Designing a minibinder for a SET domain-containing protein

The target is a SET domain-containing protein from Mucoromycota, or possibly one domain of it.

Target sequence: MYRDIKPAEAPPGWTPGVVCIDRLIWSPKIPTELKNWFVPKPGAPPPPGTFLNENVNVVGKFNNSPKASRKNVKIKRITDPKHPCCGAYGLFAAQTLTPKQHIIDYLGVVEYRDQYDPKSDYVLRFGPDLSIDAGRYGNEARFCNDFRGVGERPNVCFLNYQDETTKSIRVGIFVQSTKDKIKKGDELLVTYGKSFWTKRGIQLKNTDA

Starting binder sequence: MERVIVYIRGKNVNERIELKVPKGSLIFEFEVEGEKVIVKAPEYKTAYTFAVKVNGKLLKVLVVIRD

All structures and outcomes here are computer predictions rather than measurements, and real binding may differ.

1. What do the binder replacements Ile8Ser and Arg9Glu do? In strand 1, Arg9 rests against the target's Trp37, which Ile8 only grazes. Computed binding goes down sharply from the starting design, which remains the parent, the design on which variants are built. No reliable complex is predicted, and either reversing a charge or losing a hydrophobic strand residue could be responsible.

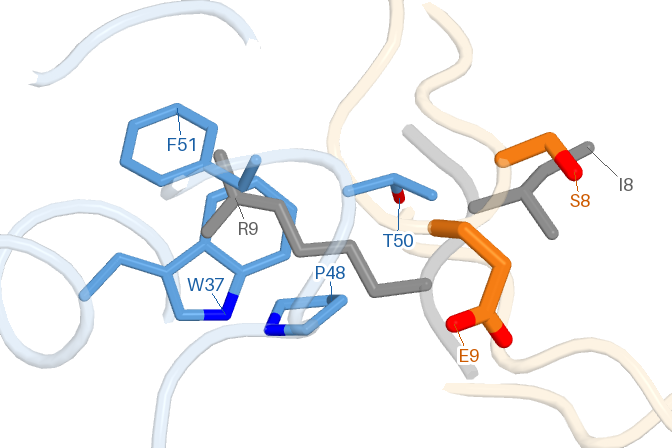
Ile8Ser and Arg9Glu near target Trp37 and Phe51, with old side chains gray, new ones orange and target residues blue. Dashes in these pictures mark polar contacts in a single prediction; only those that persist from model to model count as bonds in the text.

2. How does the binder fare with Thr49Glu and Leu58Glu? Thr49, in strand 5, lies against target Glu33, while Leu58, in strand 6, makes no lasting contact. Predicted affinity is higher, and this variant becomes the parent. Glu49 hydrogen-bonds to target Trp37, and Glu58 stays off the interface. A carboxylate suits the tryptophan's ring NH, which may explain the gain, though neither replacement is tested alone.

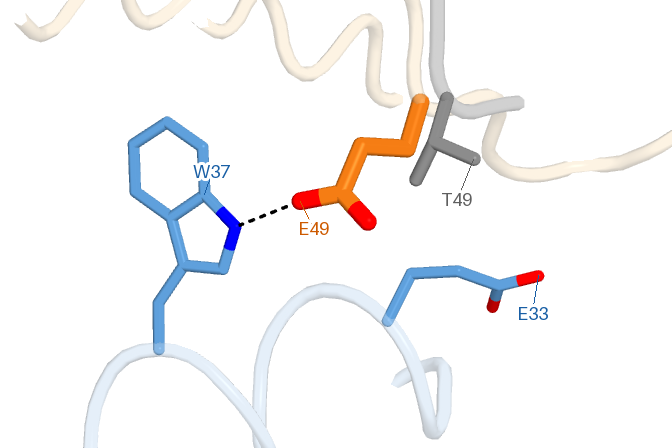
Thr49Glu beside target Glu33 and Trp37.

3. What follows from Glu49Arg with Arg66Ala? Glu49 holds the hydrogen bond to target Trp37, and the loop residue Arg66 leans on target Tyr112 and forms a salt bridge with Asp114. The variant is far inferior by the score and cannot be placed with confidence. Disturbing two separate polar attachments at once is a plausible cause.

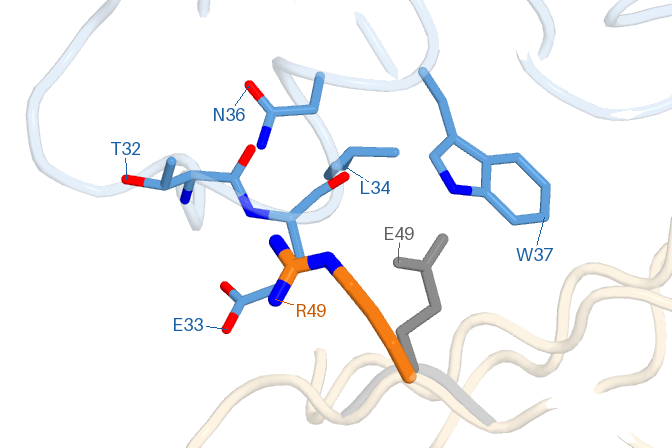
Glu49Arg laid onto the parent's pose, near target Glu33, Leu34 and Trp37.

4. What happens with Arg9Phe and Arg16Lys? Arg9 now touches target Trp37 and Phe51, while Arg16, in strand 2, meets target Pro128 and pairs with Asp129. Computed binding goes down steeply. The binder sits differently, with Phe9 against target Glu33, Leu34 and Trp37, and Lys16 forming salt bridges with target Glu54 and Asp129. One or both arginines may help set the parent's orientation.

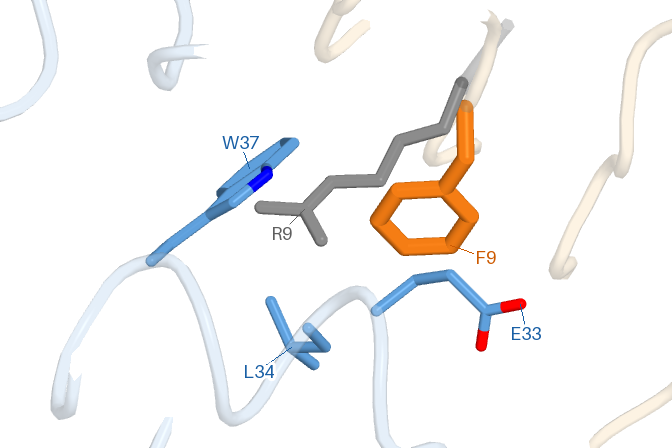
Arg9Phe near target Glu33, Leu34 and Trp37, with the old binder laid onto the new pose.

5. How do Arg9His and Val61Trp compare with the parent? Arg9 lies across target Trp37 and Phe51, whereas Val61, in strand 6, hardly reaches Trp37. Predicted affinity is much lower, with no dependable pose. Histidine lacks arginine's reach, and a bulky tryptophan may crowd the binder's own fold.

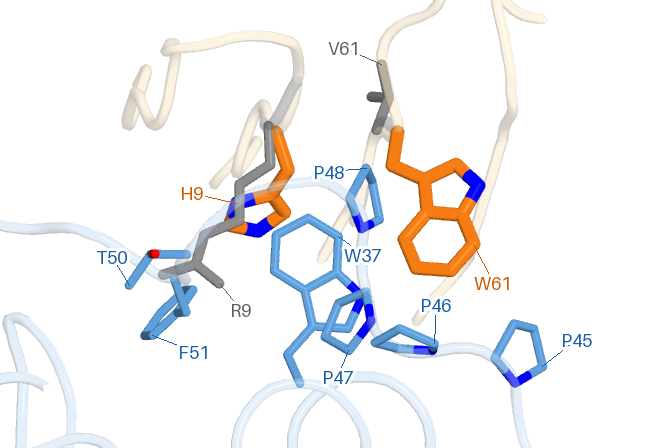
Arg9His and Val61Trp overlaid on the parent's pose, near target Trp37, Pro48 and Phe51.

6. What if Arg9His comes with Arg66Val instead? Besides changing the residue against target Trp37 and Phe51, this replaces the partner of target Tyr112 and Asp114. The variant is inferior by the score. His9 touches target Trp37, Pro48 and Phe51, and it joins binder Val13 and Asn14 in hydrogen-bonding to target Thr50. Val66 still meets Tyr112 but cannot form a salt bridge, and binder Glu49 loses its hydrogen bond. The new contacts apparently fail to repay the losses. The milder drop also casts suspicion on Val61Trp in variant 5.

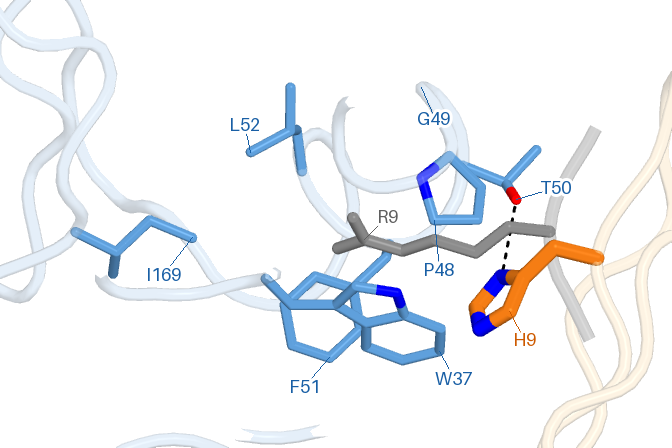
Arg9His among target Trp37, Pro48, Thr50 and Phe51.

7. Where does pairing Glu49Pro with Arg66Val lead? In the parent, Glu49 bonds to target Trp37, and Arg66 engages target Tyr112 and Asp114. Computed binding goes far down, and no trustworthy arrangement emerges. Since variant 6 keeps a pose with Val66, proline is the likelier disruptor: it lacks the backbone NH that strands use to pair.

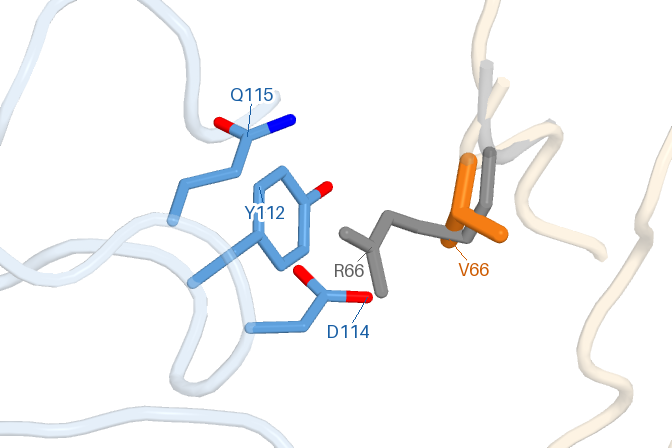
Arg66Val laid onto the parent's pose, beside target Tyr112, Asp114 and Gln115.

8. What is the effect of Tyr7Lys and Lys60Ile? Tyr7, in strand 1, nestles against target Leu34, Trp37 and Asp129, hydrogen-bonding to the last. Lys60, in strand 6, lies along target Trp37 and Pro48. The variant has much lower predicted affinity, and its placement is uncertain. Tyrosine offers a ring for the nonpolar patch and a hydroxyl for the acid, a combination lysine probably cannot mimic, although Ile60 may contribute too.

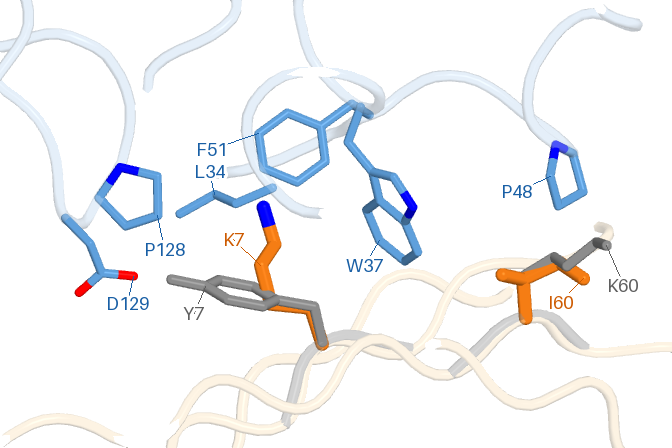
Tyr7Lys and Lys60Ile overlaid on the parent's pose, near target Leu34, Trp37, Pro48 and Asp129.

9. How does the design respond to Asn14Ser and Arg66Lys? Asn14, in strand 2, hydrogen-bonds to the backbone of target Leu52, and Arg66 contacts target Tyr112 and Asp114. Computed binding goes down. Lys66 preserves both contacts, including the salt bridge, but Ser14 only brushes target Pro48 and Thr50. Binder Arg9 shifts from target Phe51 toward Pro46 and Pro47. Serine may be too short for the backbone bond, though a cost from lysine cannot be excluded.

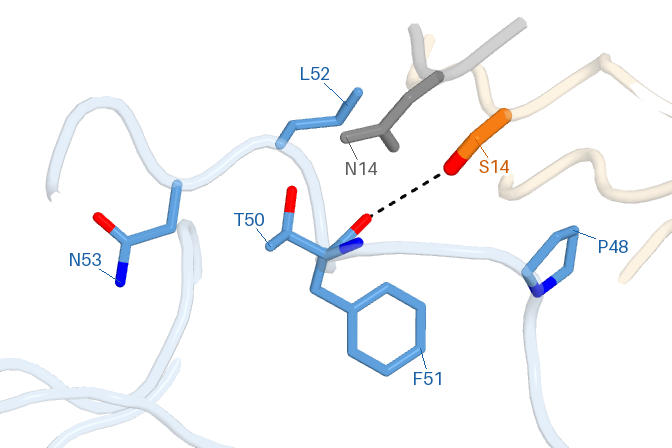
Asn14Ser near target Pro48, Thr50 and Leu52.

10. What comes of Gly10Tyr with Asn14Leu? Gly10, in strand 1, just reaches target Pro48, while Asn14 bonds to the target backbone at Leu52. By the score, this variant is inferior. Tyr10 finds no steady partner, and Leu14 settles against target Trp37 and Leu52. Nonpolar contact may not make up for the lost hydrogen bond, or the fold may prefer glycine at position 10.

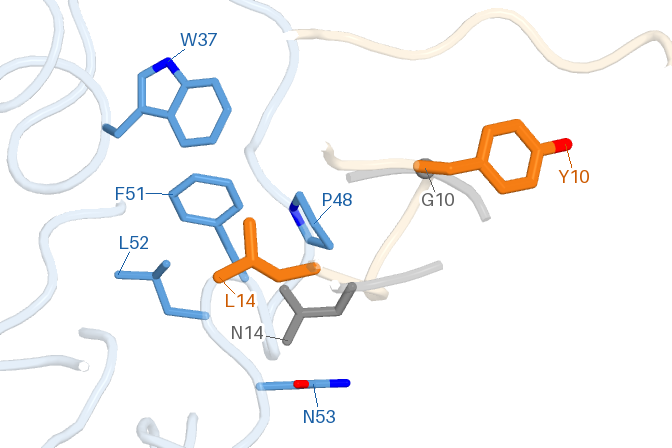
Gly10Tyr and Asn14Leu near target Trp37, Pro48 and Leu52.

11. What about Arg9Met and Arg66Ser? Arg9 meets target Trp37 and Phe51, and Arg66 meets target Tyr112 and Asp114. Predicted affinity is far lower, leaving no credible complex to inspect. Both replacements remove a positive charge, and losing the salt bridge to Asp114 is probably part of the cost.

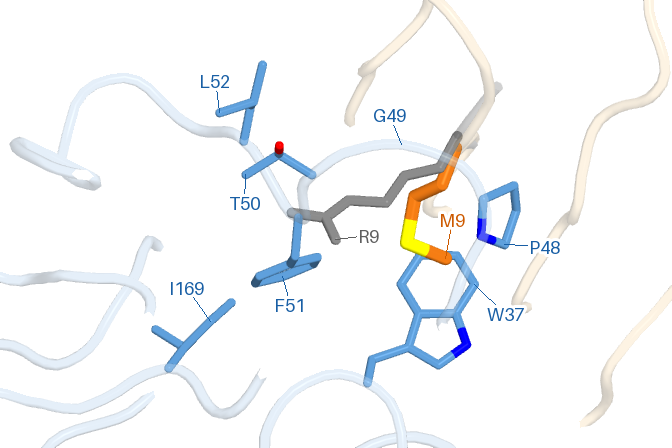
Arg9Met laid onto the parent's pose, near target Trp37, Pro48 and Phe51.

12. How does Asn14Ser do alongside Leu62His? Asn14 supplies the bond to target Leu52, while Leu62, in strand 6, sits against target Glu33, Leu34 and Trp37. Computed binding goes down heavily, and the pose is unresolved. Ser14 accompanies a smaller drop in variant 9, which suggests that polar histidine fits this largely hydrophobic patch poorly.

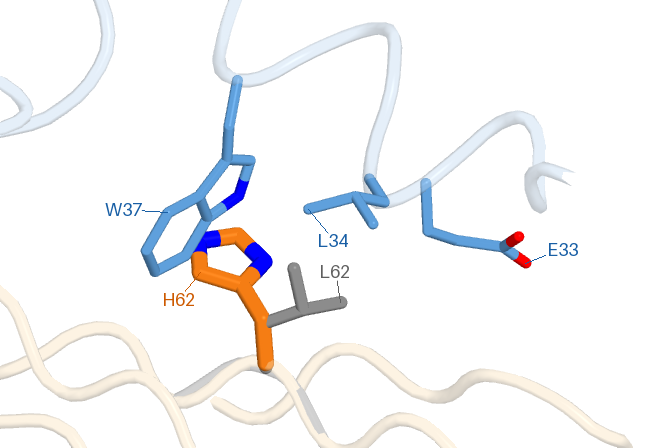
Leu62His overlaid on the parent's pose, beside target Glu33, Leu34 and Trp37.

13. What results from Arg3Tyr and Lys60Ser? Arg3, in strand 1, forms a salt bridge with target Asp114, and Lys60 touches target Trp37 and Pro48. Predicted affinity is about the same, so the parent is kept. Tyr3 has no lasting contact, Ser60 retains only Trp37, and binder Arg9 picks up target Pro47. The salt bridge seems dispensable here, perhaps because binder Arg66 also pairs with Asp114.

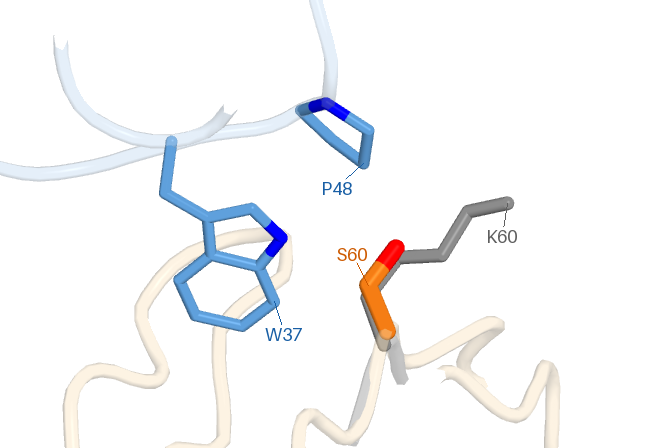
Lys60Ser beside target Trp37 and Pro48.

14. What do Arg16Trp and Val61Ser bring? Arg16 rests on target Pro128 and pairs its charge with Asp129, while Val61 skims target Trp37. The result is greatly inferior by the score, with no convincing placement. Tryptophan cannot supply the salt bridge, and serine favors strands less than valine does, so either could be at fault.

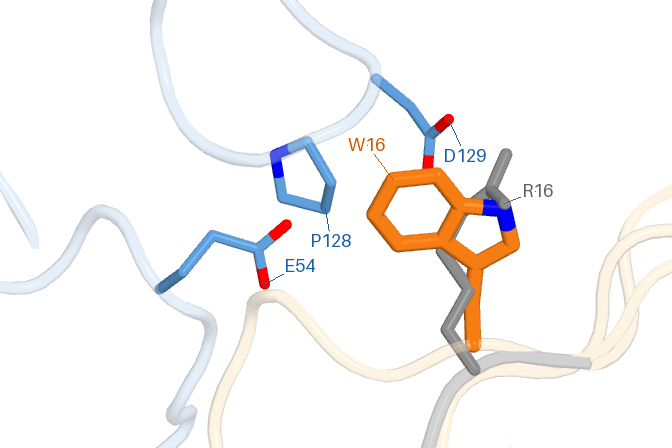
Arg16Trp laid onto the parent's pose, near target Glu54, Pro128 and Asp129.

15. How do Asn14Tyr and Lys60Asp turn out? Asn14 bonds to the backbone of target Leu52, and Lys60 lies against target Trp37 and Pro48. Computed binding goes up, making this variant the parent. Tyr14 touches target Phe51 and Asn53 and hydrogen-bonds to Asn55, while Asp60 keeps the lysine's contacts. Binder Arg9 lets go of Phe51, and binder Glu49 trades its Trp37 bond for contact with target Glu33. Unlike serine or leucine, tyrosine combines a broad surface with a far-reaching hydroxyl, which may explain the gain, though Asp60 could share the credit.

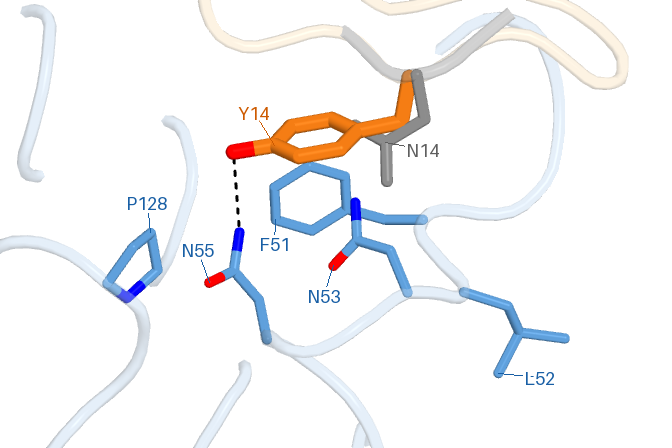
Asn14Tyr among target Phe51, Leu52, Asn53 and Asn55.

16. What happens on making Ile27Thr and Thr46Pro? Ile27, in strand 3, has no steady target contact, and the loop residue Thr46 grazes target Pro31. The variant is superior by the score, and both replacements are kept. Neither position gains a contact, and binder Lys45 loses a salt bridge with target Glu33, so the contacts do not explain the result. Proline might stiffen the loop.

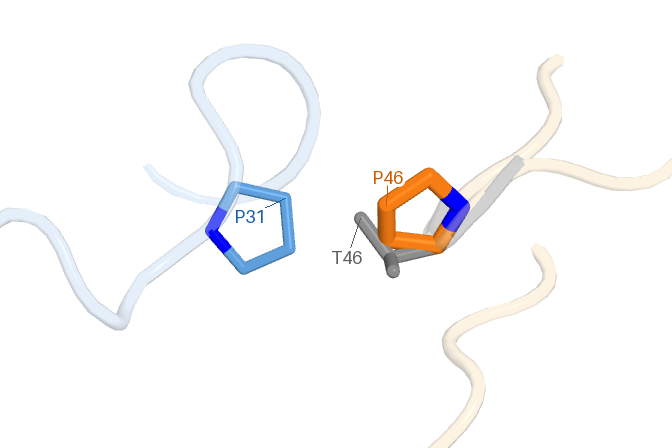
Thr46Pro beside target Pro31.

The best design overall is variant 16, carrying Asn14Tyr, Ile27Thr, Thr46Pro, Thr49Glu, Leu58Glu and Lys60Asp. Its predicted affinity is far higher than the starting design's, and its interface is modelled with confidence.

Final binder sequence: MERVIVYIRGKNVYERIELKVPKGSLTFEFEVEGEKVIVKAPEYKPAYEFAVKVNGKELDVLVVIRD

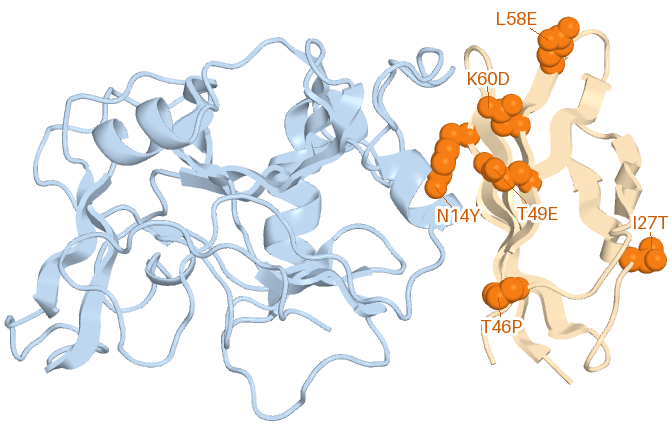
The whole final complex, with the target pale blue, the binder pale orange and side chains that differ from the start as orange spheres.

The predictions favor a binder that covers the target's Leu34 and Trp37 with aromatic and aliphatic side chains, here Tyr7 and Leu62, while the long Arg9 spans target Trp37, Pro47 and Pro48. They also favor arginines opposite the target's acids: binder Arg16 at Asp129, and binder Arg66 at Asp114 beside Tyr112. Binder position 14 appears to suit a hydrogen-bonding aromatic that reaches the target loop from Asn53 to Asn55. Small Ala47 and polar Glu49 on the binder lie against target Glu33, while positions 3 and 60 seem more tolerant.

The same predictions argue against replacing binder Tyr7, Arg9, Arg16, Leu62 or Arg66, putting proline or arginine at position 49, or disturbing the strand residues Ile8 and Val61. Because every variant carries two replacements, these preferences for single positions remain inferences.